The target is a Rieske domain-containing protein from a Planctomycetota bacterium, possibly a single domain of the full protein.

Target sequence: MQSIPAGGRTAVGPEGTIPVMFRKLKGMFGSRPILVPNAAGLVEGEGRTIEVGDLGSSGRQILLCRVDGKIYGLDTLCPHAEGGRLGRGPLHEGRYAVCPMHLYKFDVRDGAPKDVSCGHARTVRCEERDGNIEVYA

The site centres on a loop running through the target's G87, R88 and G89, and on the neighbouring stretch from V98 to L103. The binder is a nanobody, numbered sequentially rather than by an antibody scheme.

Starting design: QVQLVESGGGLVQAGGSLRLSCGASGTGGRLLEMGWYRQASGKQRELVASITRFGMINYADSVKGRFTISRDNAKNTVYLQMNSLKPEDTAVYYCKALYFRRNLFEEYWGQGTQVTVSS

The two are predicted to dock like this:
Amino acid sequence: MQSIPAGGRTAVGPEGTIPVMFRKLKGMFGSRPILVPNAAGLVEGEGRTIEVGDLGSSGRQILLCRVDGKIYGLDTLCPHAEGGRLGRGPLHEGRYAVCPMHLYKFDVRDGAPKDVSCGHARTVRCEERDGNIEVYA
Amino acid sequence: QVQLVESGGGLVQAGGSLRLSCGASGTGGRLLEMGWYRQASGKQRELVASITRFGMINYADSVKGRFTISRDNAKNTVYLQMNSLKPEDTAVYYCKALYFRRNLFEEYWGQGTQVTVSS
């Protein structure tokens, strides 16, 4: 598919930008991805944190990890009632994000807790495209 | 930066006791957990016992009821009291400390101390 591409500067609208319908469909009113550069630099079993918005109000901190070649995201808020935020890494056993408060571990692929009874860490959809990480938060 | 010093290993007859200690020195951020792992010849290193800064303790099933881990927070020191020792407890015992600094977990390991239990 081409973008019109991209290449298309179109004469639709004053600046020849993406047609209004596409802007409405792609993200004007929905979740638009945050682009995080250098996906290749996120190596297996390591993490990178990003902040979306203002953490003092409605913002989120997202942990990005690579496991078995794929990039996953978790909201860093620990679902344990007394928990803090998941550490940046390295992942426990190349797979689990860890909260430093009580060392609870959460599978980065689905947020499931390891060996404890608590809620799941909240997952965040991520995709790797054109050398960037697309984070849908 | 962080150094771990183990002591207390040695040779003991089956049924006997030993007490291992491990002191952590230096600065590495917040100390979250200390513990003991062991490696018998030809085998993988395995957890023996661990204790977190909040006092949560884990034991390997093979040592429950015989070994007791404890700590002295003022000295950043962990102890392993090993009672009713068996020949299968023979291994090199390693102290491990888990630190958290700048949003990263850092593990430090001691050089190991040999425990040999003769029948």

The nanobody's CDR3 lies along the target loop, while CDR1 and CDR2 meet the neighbouring stretch. Every structure and binding verdict here comes from computation, not measurement. Each mutant is compared with the baseline, the best design up to that point, and all replacements are in the binder.

Is F100→H + N103→G + L104→M + F105→L something I'd regret ordering, going by predicted binding?

Result: Probably; predicted binding gets far worse. All of these sit in CDR3, where F100 and F105 pack against the target's G87 and P100, L104 covers its R88 and G89, and N103 and F105 make backbone hydrogen bonds to that loop. The mutant has no reliable pose. Losing the phenyl rings and adding a flexible glycine may both hurt, but their effects can't be separated.

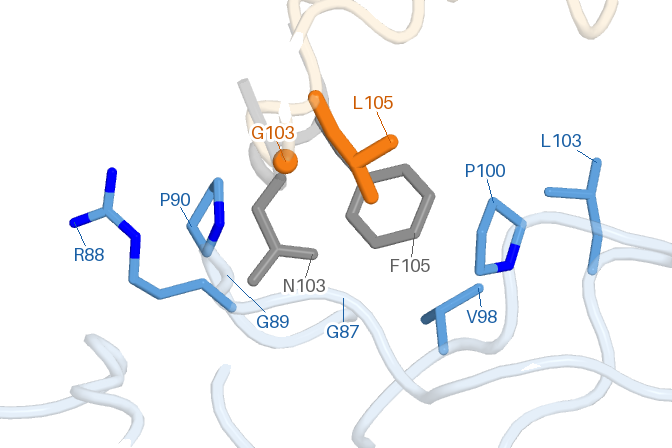
F105→L and N103→G overlaid on the baseline pose near target G87, R88, G89 and P100, with old side chains gray, new ones orange and target residues blue. In every panel, a dashed line is a polar contact in that particular model; a bond that most other predictions lack is treated as absent in the text.

Is L32→K + F54→L + F100→Y + N103→G likely to strengthen binding in the model?

Result: No, it is predicted to weaken it greatly. In the baseline, CDR1's L32 rests on the target's P100 and L103, and CDR2's F54 on its M101 and H102. The mutant cannot be placed with confidence. A charged lysine may suit its greasy patch poorly, and glycine may loosen CDR3, though no single replacement can be blamed.

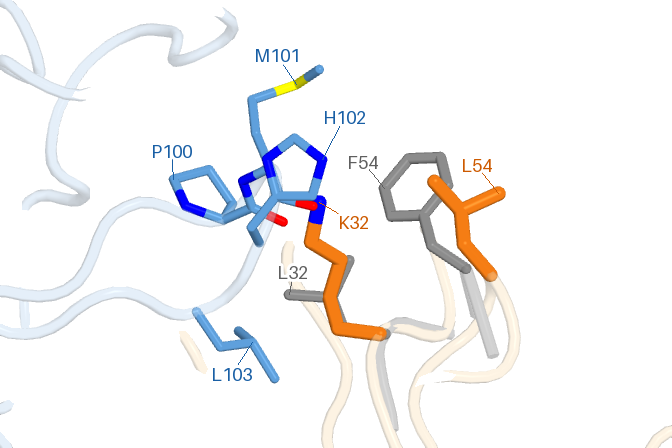
F54→L and L32→K overlaid on the baseline pose beside target P100, M101, H102 and L103.

What verdict would you give E33→Q + I57→T + R102→G + E107→D for predicted binding?

Result: Unfavourable; computed binding falls sharply. E33 in CDR1 packs against the target's L103, the binder's R102 only grazes the target's R88, and I57 and E107 make no lasting contact. No dependable pose emerges, and such sparse contacts don't explain a loss this large.

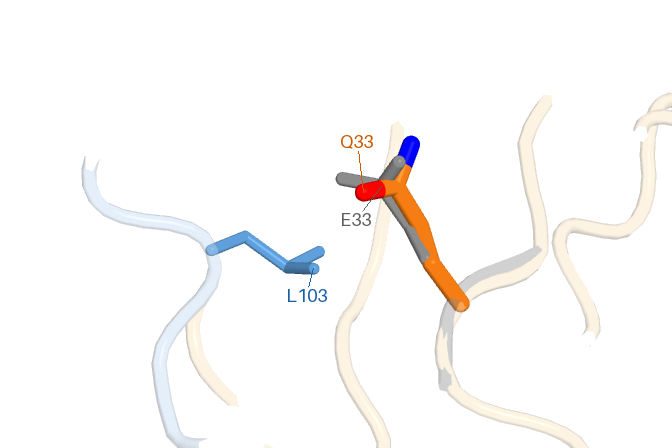
E33→Q overlaid on the baseline pose beside target L103.

Would I regret ordering L104→Y, as far as predicted binding goes?

Result: No, it is predicted to improve binding. Leucine at this CDR3 position touches the target's R88 and G89. Tyrosine keeps those contacts, extends to P90 and E46, and hydrogen-bonds to E46. The gain plausibly comes from a broad ring that covers more of the loop while carrying a hydroxyl out to an acidic partner. This mutant becomes the baseline.

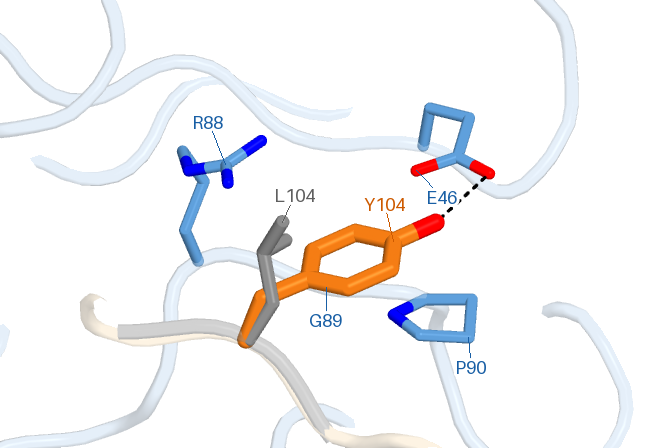
L104→Y with target E46, R88, G89 and P90.

Is F54→L + F100→Y + R102→D + N103→Q expected to strengthen binding?

Result: Yes, the prediction is stronger binding. The binder's Q103 keeps asparagine's contact with the target's G87 and backbone bond with R88, and its longer side chain adds hydrogen bonds to Q61 and the L86 backbone. The binder's R102, which in this baseline forms a salt bridge with the target's E15, gives way to an aspartate that makes a hydrogen bond, involving backbone, with R88.

The binder's Y100 packs where phenylalanine did, while L54 keeps the target's H102 but lets go of M101. The added hydrogen bonds are a plausible source of the gain, though no replacement is tested alone. All of them carry forward into the new baseline.

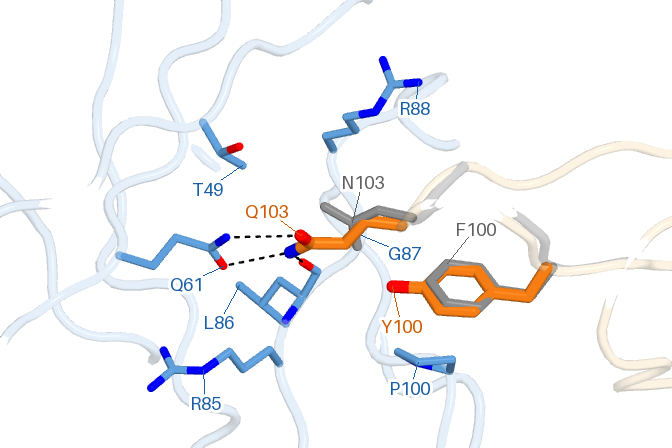
N103→Q and F100→Y with target Q61, L86, G87, R88 and P100.

How would you judge L32→N + L98→F + Y100→T + Y104→Q for predicted binding?

Result: Unfavourable; modelled binding drops steeply. The binder's L32 and Y100 lie against the target's P100, its L98 against the target's L103, and its Y104 reaches the target's E46. The mutant has no trustworthy pose. Trading a leucine and both rings for smaller or more polar groups probably strips away packing, and phenylalanine may crowd its spot.

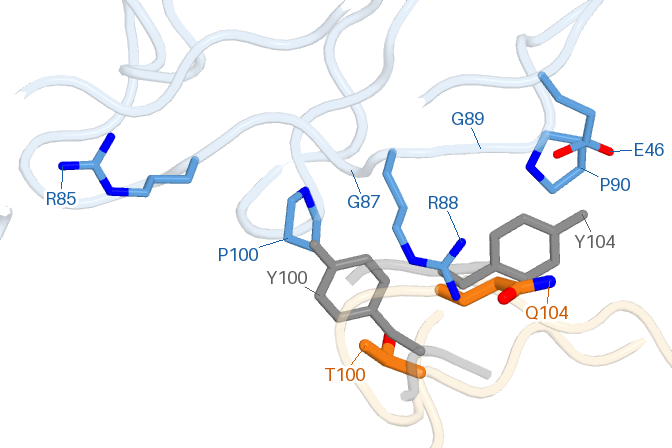
Y104→Q and Y100→T overlaid on the baseline pose near target E46, G87, R88, P90 and P100.

Is Y100→R an order I'd regret, on predicted binding?

Result: Probably; binding is predicted to be far worse. The tyrosine ring lies on the target's G87 and P100, and with arginine the model finds no convincing pose. Glycine and proline offer a surface that suits a flat ring, which a flexible, charged chain presumably cannot replace.

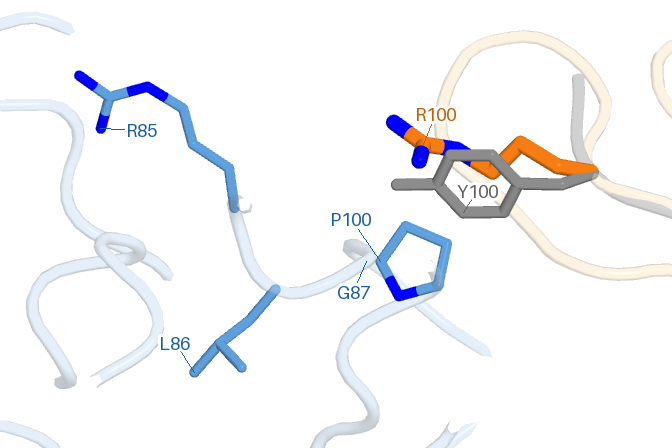
Y100→R overlaid on the baseline pose near target R85, L86, G87 and P100.

Is R53→K + L98→Q + Y100→R + F105→W likely to raise predicted affinity?

Result: No, it is expected to lower it greatly. CDR2's R53 only brushes the target's M101, but the binder's L98, Y100 and F105 supply packing around the target's V98, P100 and L103. No reliable pose remains. Y100→R is damaging alone, so this mutant says little about the other replacements.

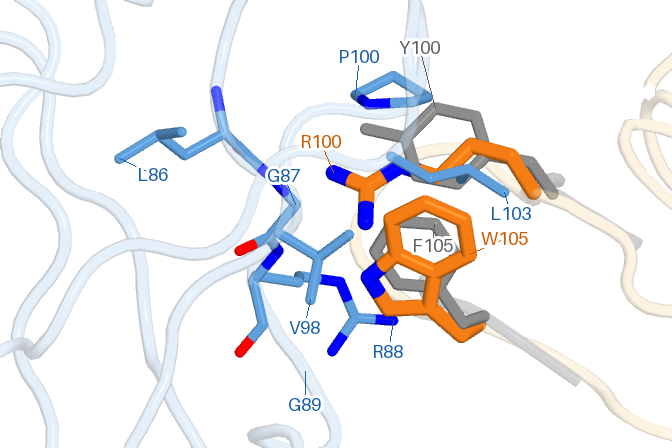
F105→W and Y100→R overlaid on the baseline pose near target G87, G89, V98, P100 and L103.

What verdict does M56→Y earn for predicted binding?

Result: Neutral; computed binding is about flat. Methionine in CDR2 scarcely reaches the target's H102, whereas tyrosine packs against it. Extra contact at this edge apparently adds little, and the baseline keeps M56.

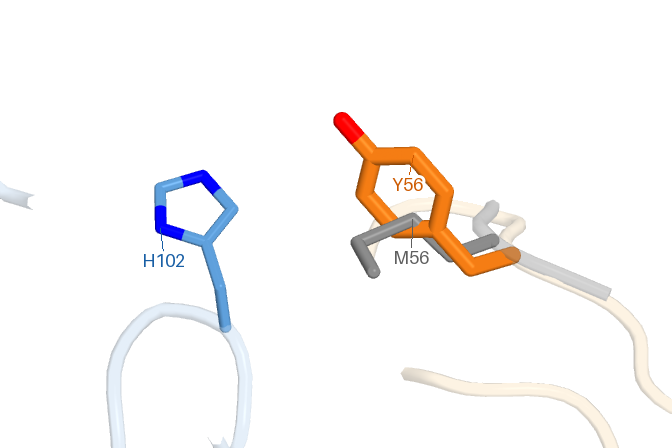
M56→Y beside target H102.

Would the binding prediction make me regret ordering F105→V?

Result: Probably; predicted binding is much poorer. F105 hydrogen-bonds through its backbone to the target's G89 and sets its ring against the target's V98 and P100. The valine mutant yields no dependable pose. Valine is also hydrophobic, but is probably too short to fill that space.

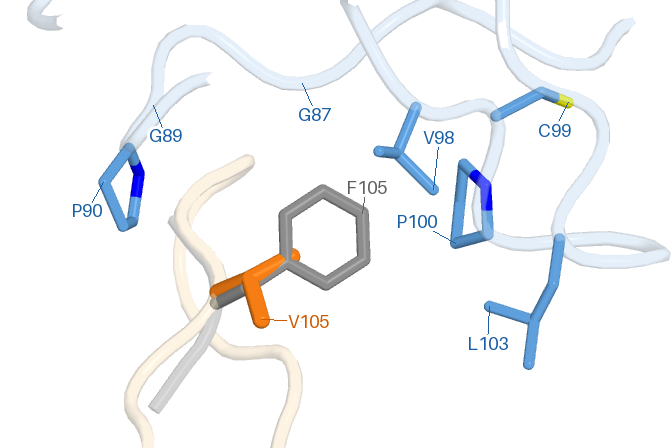
F105→V among target G89, V98, P100 and L103.

Is Y100→S likely to strengthen modelled binding?

Result: No, it is predicted to weaken it. Tyrosine covers the target's G87 and P100, while serine holds no steady contact. The binder's Q103 also slips off G87. Its F105 picks up G87 and its L54 gains the target's M101, but these don't compensate. A hydroxyl without the ring seems insufficient.

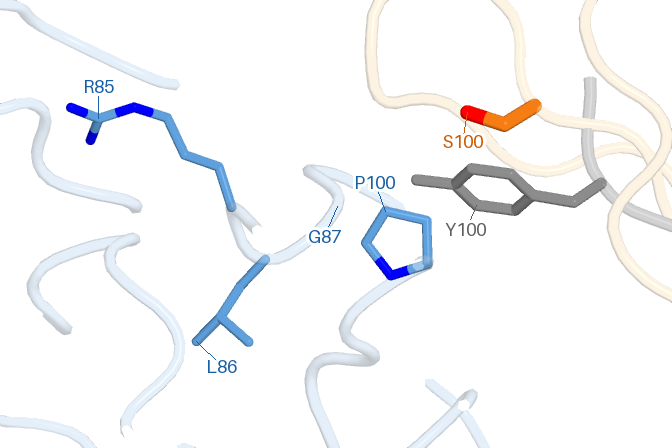
Y100→S near target R85, L86, G87 and P100.

How would you rate E33→R + T52→Y + Y104→T + F105→W for predicted binding?

Result: Unfavourable; computed binding goes far down. The binder's E33 packs against the target's L103, which T52 just skims, and Y104 and F105 hold the target loop around G89. The mutant cannot be placed reliably. Threonine is probably too short to reach the target's E46, and the larger side chains may crowd the site, but the cause isn't isolated.

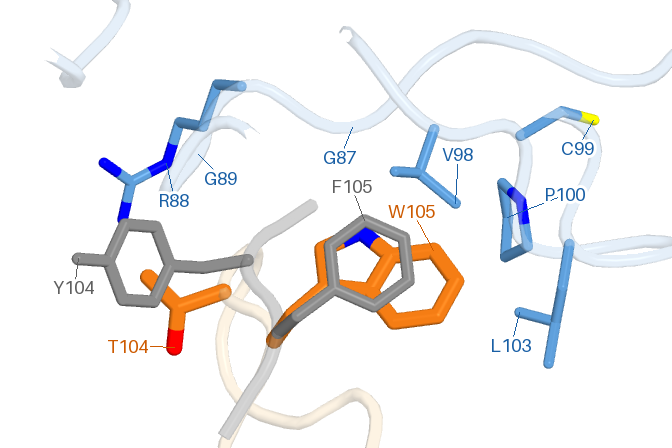
F105→W and Y104→T overlaid on the baseline pose near target R88, G89, V98, P100 and L103.

Is Y100→V something I'd regret ordering, by the binding prediction?

Result: Probably; predicted binding gets worse. Valine loses tyrosine's contact with the target's G87 and only grazes P100. As with serine, the binder's F105 gains G87 while Q103 loses it. With small polar, small greasy and long charged side chains all falling short, the aromatic ring looks like the feature that matters.

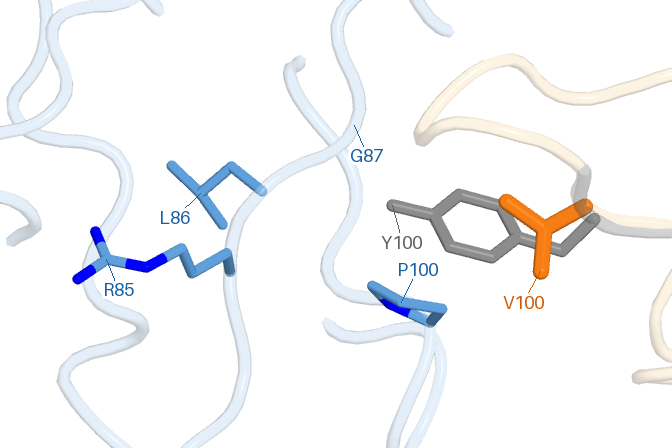
Y100→V near target R85, L86, G87 and P100.

Is M56→I expected to tighten binding?

Result: No, it is predicted to be about neutral. Methionine's faint touch on the target's H102 disappears with isoleucine. Since neither more contact nor less makes much difference, this position appears peripheral, and M56 stays.

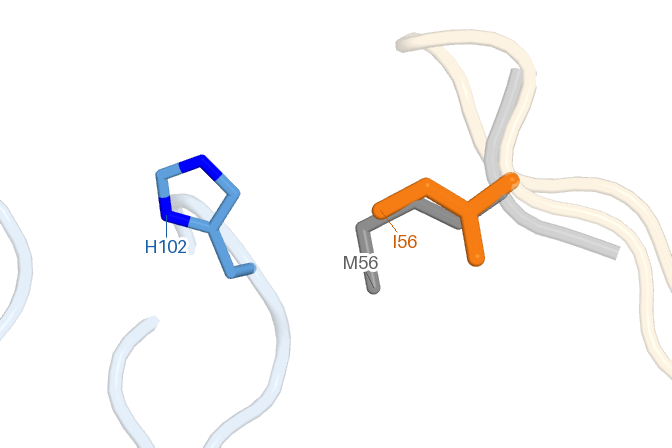
M56→I beside target H102.

What verdict would you give F105→W for predicted binding?

Result: Unfavourable; modelled binding falls a long way. Tryptophan keeps the backbone bond to the target's G89 and the packing on V98 and P100, and adds the target's C99 and L103. However, the binder's L98 loses the target's L103, and its Q103 loses G87. The larger ring may displace its neighbours. Taken with valine, this suggests a space sized for phenylalanine.

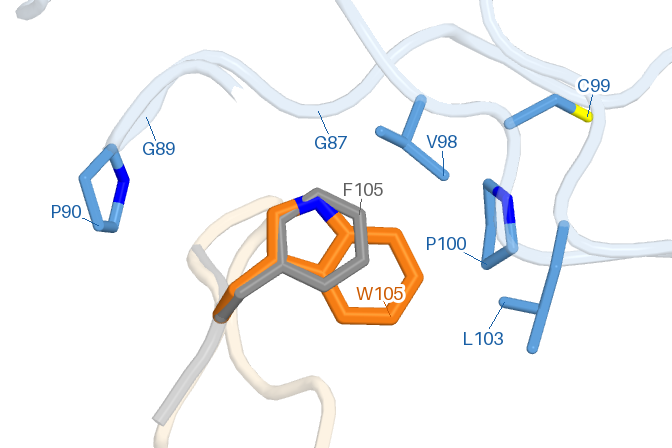
F105→W among target G89, V98, C99, P100 and L103, with the baseline binder overlaid on the mutant's pose.

The best design overall carries F54→L + F100→Y + R102→D + N103→Q + L104→Y. It is predicted to bind far better than the start, with a confidently modelled interface.

Final design: QVQLVESGGGLVQAGGSLRLSCGASGTGGRLLEMGWYRQASGKQRELVASITRLGMINYADSVKGRFTISRDNAKNTVYLQMNSLKPEDTAVYYCKALYYRDQYFEEYWGQGTQVTVSS

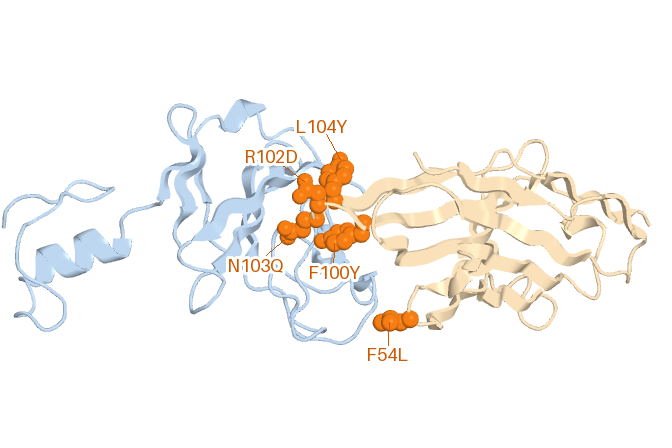
The final complex, with the target pale blue, the binder pale orange and side chains that differ from the start as orange spheres.

So what does this target want from a binder? The predictions favour a CDR3 that hydrogen-bonds along the target's R88 and G89 and lays rings on the surface around them. That means an aromatic residue at binder position 100 over the target's G87 and P100, tyrosine at 104 reaching the target's E46, and phenylalanine at 105 against its V98 and P100. Aspartate at binder position 102 and glutamine at 103, which reaches the target's Q61 and L86, are favoured as part of a group.

The binder's L32, E33, L54 and L98 add packing along the target's P100, H102 and L103, though none is tested alone, and binder position 56 tolerates change. The predictions argue against small or positively charged side chains at binder position 100, and against either shrinking or enlarging F105.